Student: The target is a DUF4468 domain-containing protein.

Target sequence: MKKLINLFFATIVTISYSQDIPKVEITSEGISSIVVEIEGKTASELYQKTLNWIQQVYKNPDEVLKANIKDEMVRFDGFDKSVWSAKVMGLKSSYDVAYTIEIDFKDGKYRFKWNTREFWVSESSNRAAFTESAFFKKDGSVRNAYVDGKAEYEATINAMNRLLYNYISGKADKKNDDW

Starting minibinder: MLKKFIKLLKKMIKYMEEGMSIEEAAAKLLKEIDPSEPELKEEIKAFAPFGLSVEEVKEYLKKLEEKEKQ

Predicted structure:
């Protein structure tokens, strides 16, 4: 069966790849930071690759960098459109996100910390008066209107860290001598 | 529930036109909703963080009114 063989092959690759790093979670206490292990790399190597990655991802890297402590830490700002949405009475509202990422370096690992600066109502230029704490009821459970939005925001944050990890670990930075 | 929510949005718009923020208007509405209607209160609590201007709340109301007629 061609589909069964292909699924088995793809599953092996996916499982190995997806189990490399922890994932960020949003709870009533905030957005968790995570520590990512990078075998065989020094703090200086992790720092330099991260600076190089920022220059590739952000159009104006000097403008996004807000703190830069050699071999120890970088902090940078970003903005993404239509990151997550909420739904009330069956109608949807979408949000853009202004964020700050802080990355701390040690030999063999980095810590990734995402902070929400602002939510903006998409296509309306209105700044929301809340951050992700609004996702939660007083008892810490997720409001039904924000269940999908929380998952969408978590997915965006984790995708960013996955891209950074792939670059630092060399998976996305593999050289091609033929070009 | 939709009819009751529409009525509440009309009141919310009135409060916002009087100068209240959406958060202030929502807080006032929550005091006016019958305690036996926790689901209606939850919808208002979830709506207020949308951060809409009064004009955007009016547009949202228009869409809900169209949905009700279906």
């Amino acid at each position: 069966m061609k589909k069964l063989i292909n699924l088995f092959f793809a599953t092996i690759v996916t499982i190995s790849y997806s189990q490399d790093i922890p994932k960020v979670e949003i709870t009533s206490e905030g957005i968790s930071s995570i520590v990512v292990e990078i075998e065989g790399k020094t703090a200086s190597e992790l720092y330099q690759k991260t600076l190089n990655w920022i220059q590739q991802v952000y159009k104006n890297p000097d403008e996004v960098l807000k703190a830069n402590i050699k071999d120890e830490m970088v902090r940078f700002d970003g903005f993404d459109k239509s990151v997550w949405s909420a739904k009330v009475m069956g109608l949807k509202s979408s949000y853009d996100v202004a964020y700050t990422i802080e990355i701390d370096f040690k030999d063999g690992k980095y810590r990734f910390k995402w902070n929400t600066r602002e939510f903006w109502v998409s296509e309306s230029s209105n700044r929301a008066a809340f951050t992700e704490s609004a996702f939660f009821k007083k008892d810490g459970s997720v409001r039904n209107a924000y269940v999908d939005g929380k998952a969408e925001y978590e997915a965006t944050i984790n995708a960013m860290n996955r891209l950074l990890y792939n670059y630092i670990s060399g998976k996305a930075d593999k050289k091609n001598d033929d070009w | 529930m939709l009819k009751k929510f529409i009525k509440l949005l009309k009141k919310m718009i009135k409060y916002m036109e009087e100068g209240m923020s959406i958060e202030e208007a929502a807080a006032k509405l929550l005091k006016e909703i019958d305690p036996s209607e926790p689901e209606l209160k939850e919808e208002i609590k979830a709506f207020a963080p949308f951060g809409l201007s009064v004009e955007e709340v009016k547009e949202y109301l228009k869409k809900l009114e169209e949905k009700e007629k279906q």

Tutor: All the structures and binding outcomes we discuss are computed predictions, not measurements.

Student: The first candidate is p.Glu42Trp, in binder helix 3, where Glu42 forms a salt bridge with target Arg143. Is the target predicted to be held more firmly than by the parent, our best design so far?

Tutor: No, far less firmly. The candidate cannot be placed on the target with confidence. Losing the charge pair, adding a bulky ring, or both could be responsible.

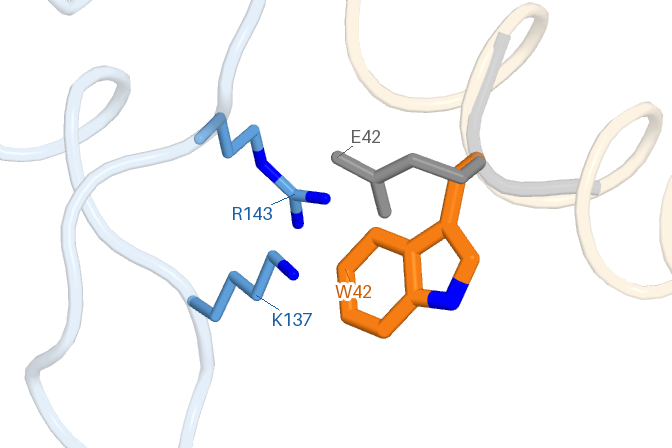
The p.Glu42Trp candidate is laid onto the parent's pose, with the old side chain gray, the new one orange, and target Lys137 and Arg143 blue. Dashes in these pictures mark polar contacts in a single prediction; the discussion ignores those that don't recur across predictions.

Student: Binder loop residue Ser53 just grazes target Asn126. How does p.Ser53Met rank against the parent?

Tutor: They look equivalent in predicted binding, so the parent stays. Methionine also only grazes Asn126, and its extra length apparently finds little to grip.

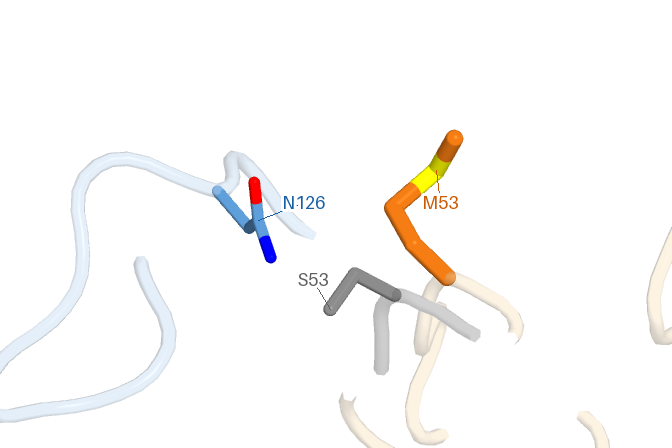
The p.Ser53Met site is shown with target Asn126.

Student: Glu23, in binder helix 2, brushes target Ala129. Is it true that p.Glu23Gln would leave binding unaffected?

Tutor: Yes, essentially unaffected in the prediction, and it isn't kept. Gln23 makes no lasting target contact, suggesting that the charge here matters little.

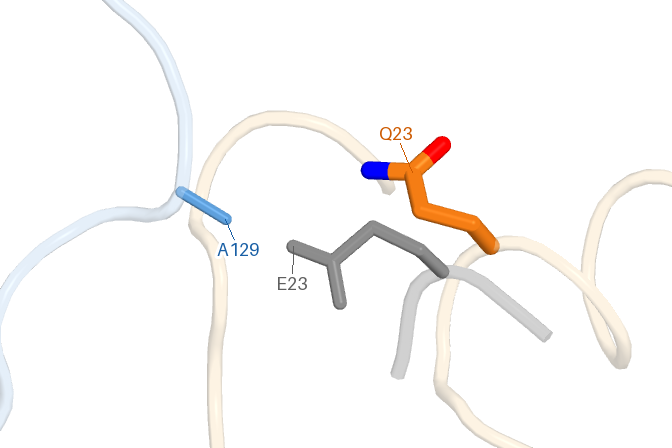
The p.Glu23Gln site is shown with target Ala129.

Student: Back to binder Glu42 and its bridge to target Arg143. Is p.Glu42Ser expected to enhance affinity, reduce it, or be neutral?

Tutor: It is expected to reduce it sharply, and again no reliable pose emerges. Since both small and large replacements fare badly, the missing carboxylate is a likelier cause than size. Glu42 stays.

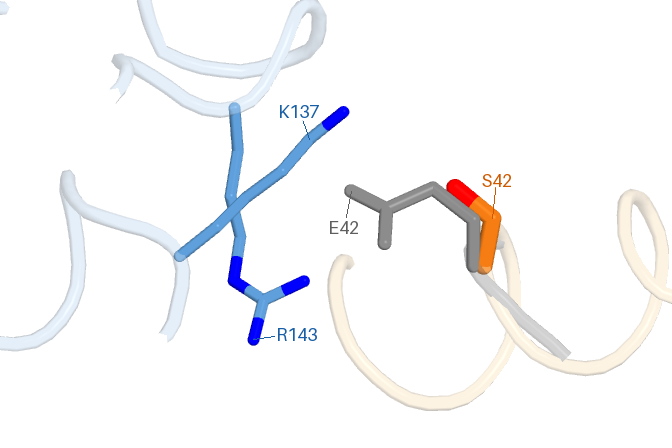
The p.Glu42Ser candidate is laid onto the parent's pose beside target Lys137 and Arg143.

Student: What do you predict for p.Glu23Leu, at that light contact with target Ala129?

Tutor: Probably no change in engagement, so the parent stands. Leu23 still only brushes Ala129, while binder Phe50 gains contact with target Tyr95. Position 23 seems peripheral, tolerating charged, polar and greasy side chains.

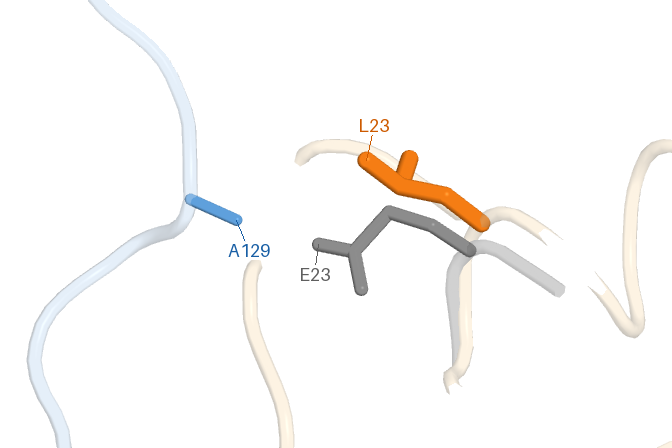
The p.Glu23Leu site appears beside target Ala129.

Student: I'm curious about p.Ser53Asn, where the binder's serine skims target Asn126. Is the modelled hold any firmer?

Tutor: No, about as firm, and serine stays. Asn53 has no consistent target contact. As with methionine, the side chain seems to matter little in this parent.

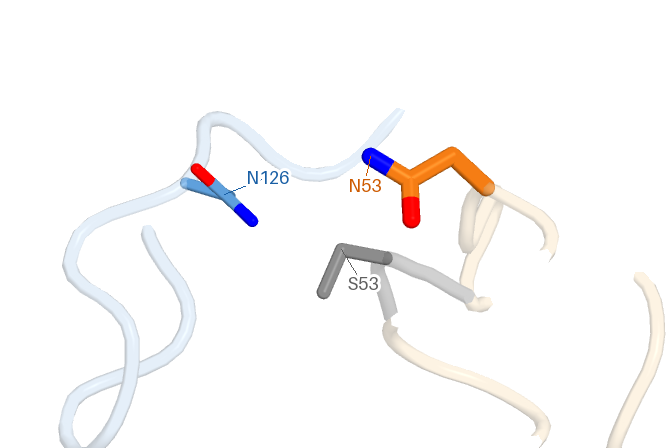
The p.Ser53Asn site appears beside target Asn126.

Student: Phe50, in binder helix 3, rests against target Ala86, Val88 and Ser93. Which is predicted to bind more strongly, p.Phe50Met or the parent?

Tutor: The candidate appears stronger in the model and becomes the parent. Met50 keeps Ala86 and Val88, gives up Ser93, and hydrogen-bonds through its backbone to target Tyr95. A flexible hydrophobic chain may settle against these strands more easily than a rigid ring.

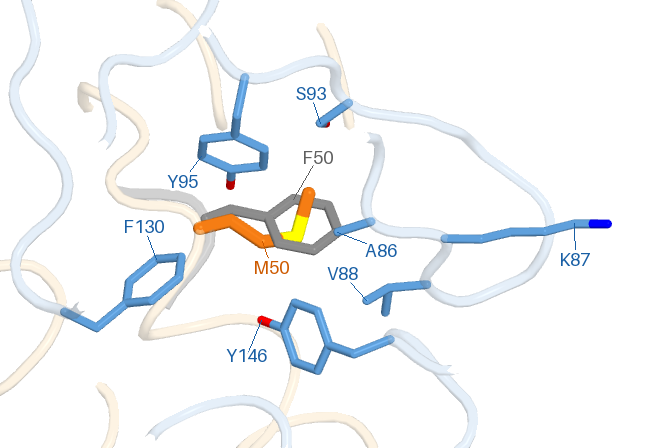
The p.Phe50Met site is shown among target residues including Ala86, Val88, Ser93 and Tyr95.

Student: Glu56, in binder helix 4, hydrogen-bonds to target Ser124 and Asn126. Would p.Glu56Leu leave binding unaffected?

Tutor: No, predicted binding rises, and the mutation is carried forward. Leu56 lies against target Val121 and Asn126. Covering the nonpolar valine may be worth more than hydrogen bonds for which water competes.

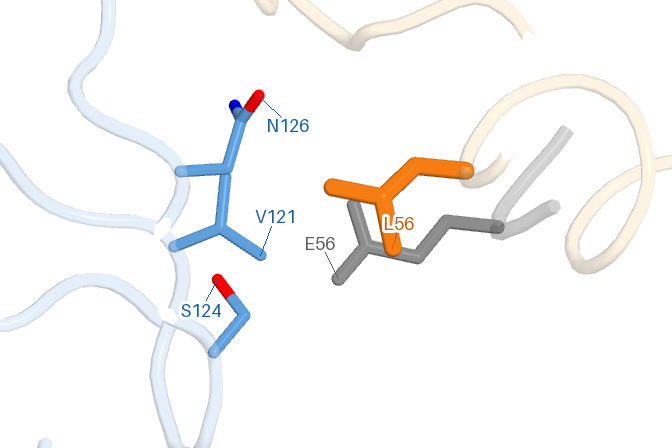
The p.Glu56Leu site is shown with target Val121, Ser124 and Asn126.

Student: Lys45, in binder helix 3, hardly reaches target Arg143. How would you categorise p.Lys45Glu?

Tutor: As strongly affinity-enhancing in the prediction, making this the new parent. Glu45 forms a salt bridge with Arg143, and binder Glu43 gains a hydrogen bond to the backbone of target Met89. Reversing the charge probably turns repulsion into attraction.

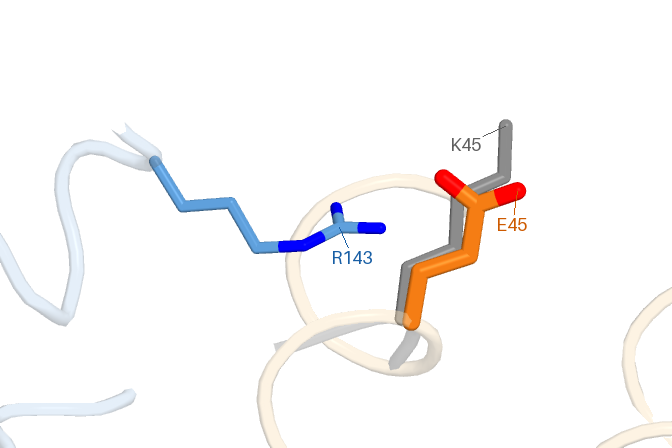
The p.Lys45Glu site is shown with target Arg143.

Student: Binder Leu56 now sits against target Val121 and Asn126. What consequence do you predict for p.Leu56Glu?

Tutor: Probably much weaker engagement, so leucine stays. The hydrogen bonds to target Ser124 and Asn126 return, but binder Gly51 and Ser53 lose their backbone bonds to Asn126, and binder Leu52 leaves Val121. Leucine at 56 may therefore also help seat the neighbouring binder loop.

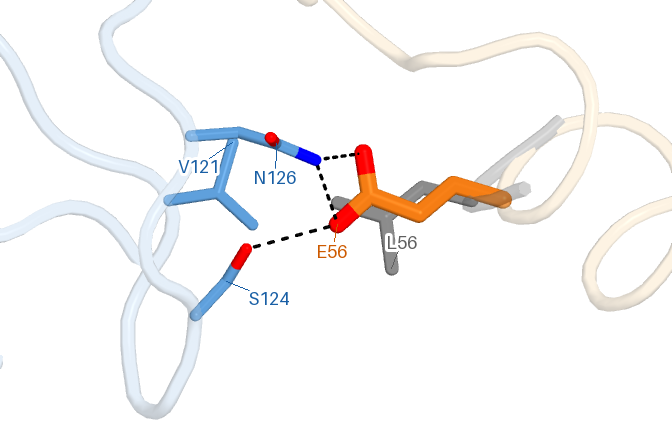
The p.Leu56Glu site appears with target Val121, Ser124 and Asn126.

Student: In that loop, Gly51 hydrogen-bonds through its backbone to target Asn126. Does p.Gly51Leu give a firmer predicted hold than the parent's?

Tutor: No, a far looser one is predicted, and glycine stays. Leu51 finds no stable target partner. Binder Leu52 shifts from target Val121 to Arg127, Ala128 and Ala129, and binder Ser53 loses its bonds to Asn126. The loop may need glycine's small size or backbone freedom.

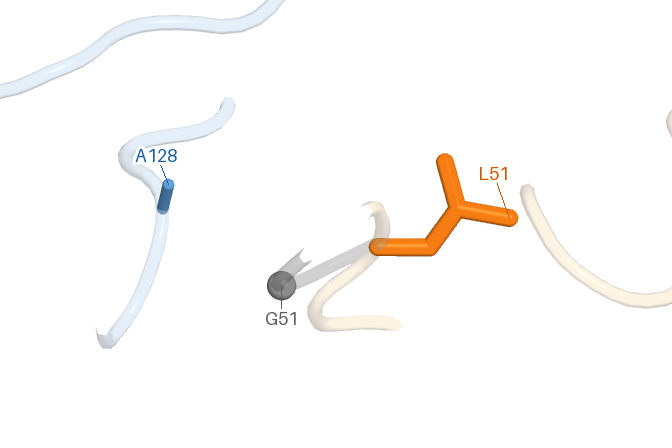
The p.Gly51Leu site is shown with target Ala128.

Student: Tyr60, in binder helix 4, leans on target Leu91 and hydrogen-bonds to the backbones of Val88 and Leu91. How does p.Tyr60His rank against the parent?

Tutor: The parent is predicted to bind far more strongly and is retained. His60 still touches Leu91 but lacks those bonds, plausibly because it cannot reach as far as tyrosine's hydroxyl. Binder Met50 gains contact with target Ser93, but the Glu43 bond to target Met89 goes, as do the Ser53 backbone bond and Leu56 contact with target Asn126.

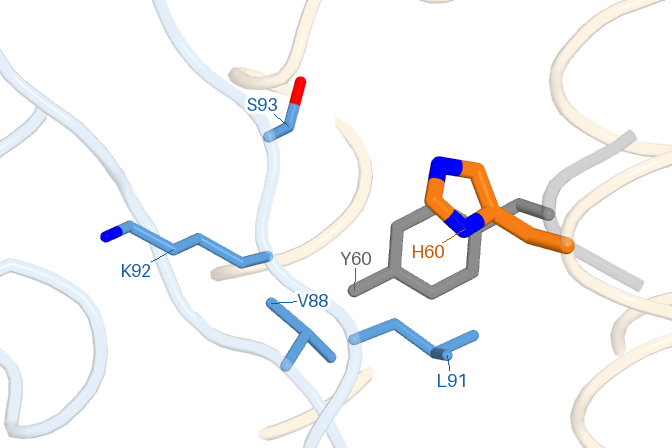
The p.Tyr60His site is shown with target Val88, Leu91, Lys92 and Ser93.

Student: Lys63, on the same binder helix, also lies against target Leu91. Is it true that p.Lys63Met would make no difference?

Tutor: No, predicted binding drops steeply, so lysine stays. Met63 still meets Leu91, although binder Leu52 loses target Val121. The contacts don't explain so large a drop.

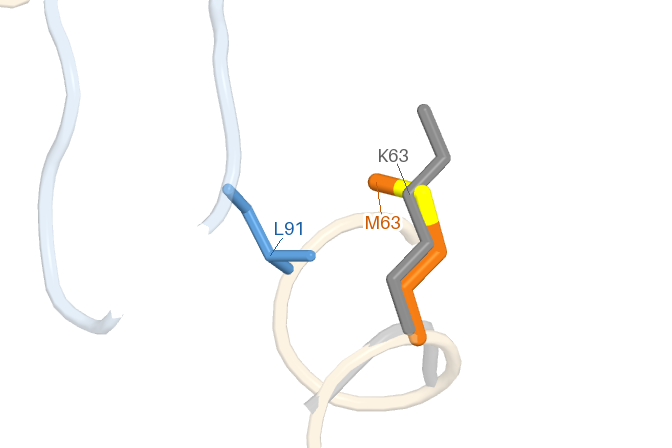
The p.Lys63Met site is shown with target Leu91.

Student: Phe5, in binder helix 1, presses against target Val88 and Met89. Is p.Phe5Arg enhancing, reducing or neutral?

Tutor: Strongly affinity-reducing in the model, so it is dropped. Arg5 keeps only Met89. Binder Leu9 replaces Leu2 against that methionine, Glu43 loses its bond to it, and Glu42 loses its bridge to target Arg143. A charged group probably suits this greasy patch poorly and unsettles nearby contacts.

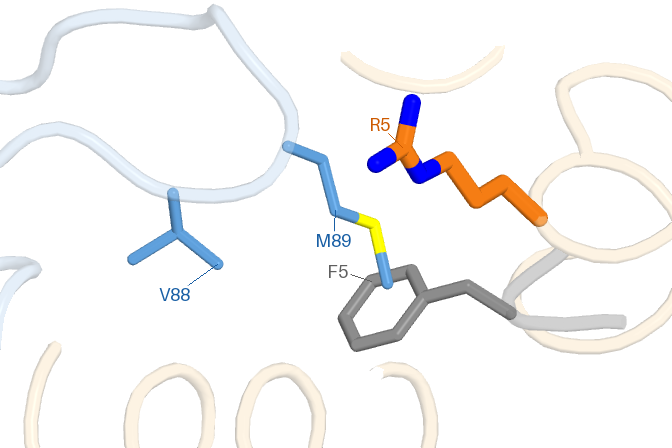
The p.Phe5Arg site is shown with target Val88 and Met89.

Student: Ala46, in binder helix 3, makes a backbone hydrogen bond to target Tyr146. What do you predict for p.Ala46Gly?

Tutor: Probably weaker engagement, so alanine stays. Gly46 keeps the bond, and binder Pro49 and Met50 gain contacts with Tyr146. However, Pro49 leaves target Ala134, and binder Glu42 switches from target Arg143 to Lys137. Glycine may loosen the helix and let it shift.

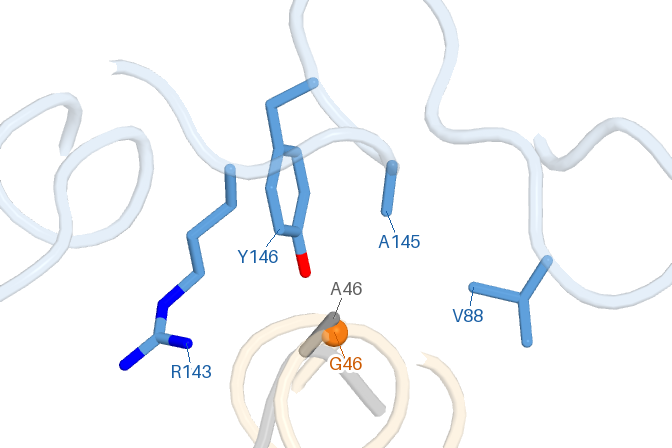
The p.Ala46Gly site is shown with target Val88, Arg143, Ala145 and Tyr146.

Student: Which design comes out best overall?

Tutor: The one carrying p.Phe50Met, p.Glu56Leu and p.Lys45Glu. Its predicted binding is far better than the starting design's, and its interface is modelled with confidence.

Final sequence: MLKKFIKLLKKMIKYMEEGMSIEEAAAKLLKEIDPSEPELKEEIEAFAPMGLSVELVKEYLKKLEEKEKQ

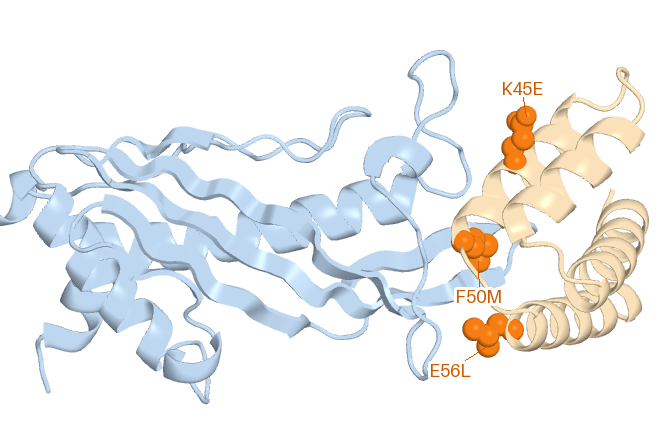
The whole final complex shows the target in pale blue and the binder in pale orange, with the mutated side chains Glu45, Met50 and Leu56 as orange spheres.

Student: So what does this target want from a binder?

Tutor: The predictions favor acidic side chains at binder positions 42 and 45, facing target Arg143. They also favor hydrophobic cover for the target's nonpolar residues: Phe5 on Val88 and Met89, a flexible Met50 on Ala86 and Val88, and Leu56 on Val121. Binder Tyr60 adds hydrogen bonds to the target backbone, Gly51 seems to let its loop meet target Asn126, and Lys63 is preferred to methionine for unclear reasons. Binder positions 23 and 53 look tolerant, at least in the starting design.

In the binder, the predictions argue against removing the acid at 42, placing positive charge at 5 or 45, returning to glutamate at 56, shortening Tyr60 to histidine, adding bulk at 51, or putting glycine into the helix at 46.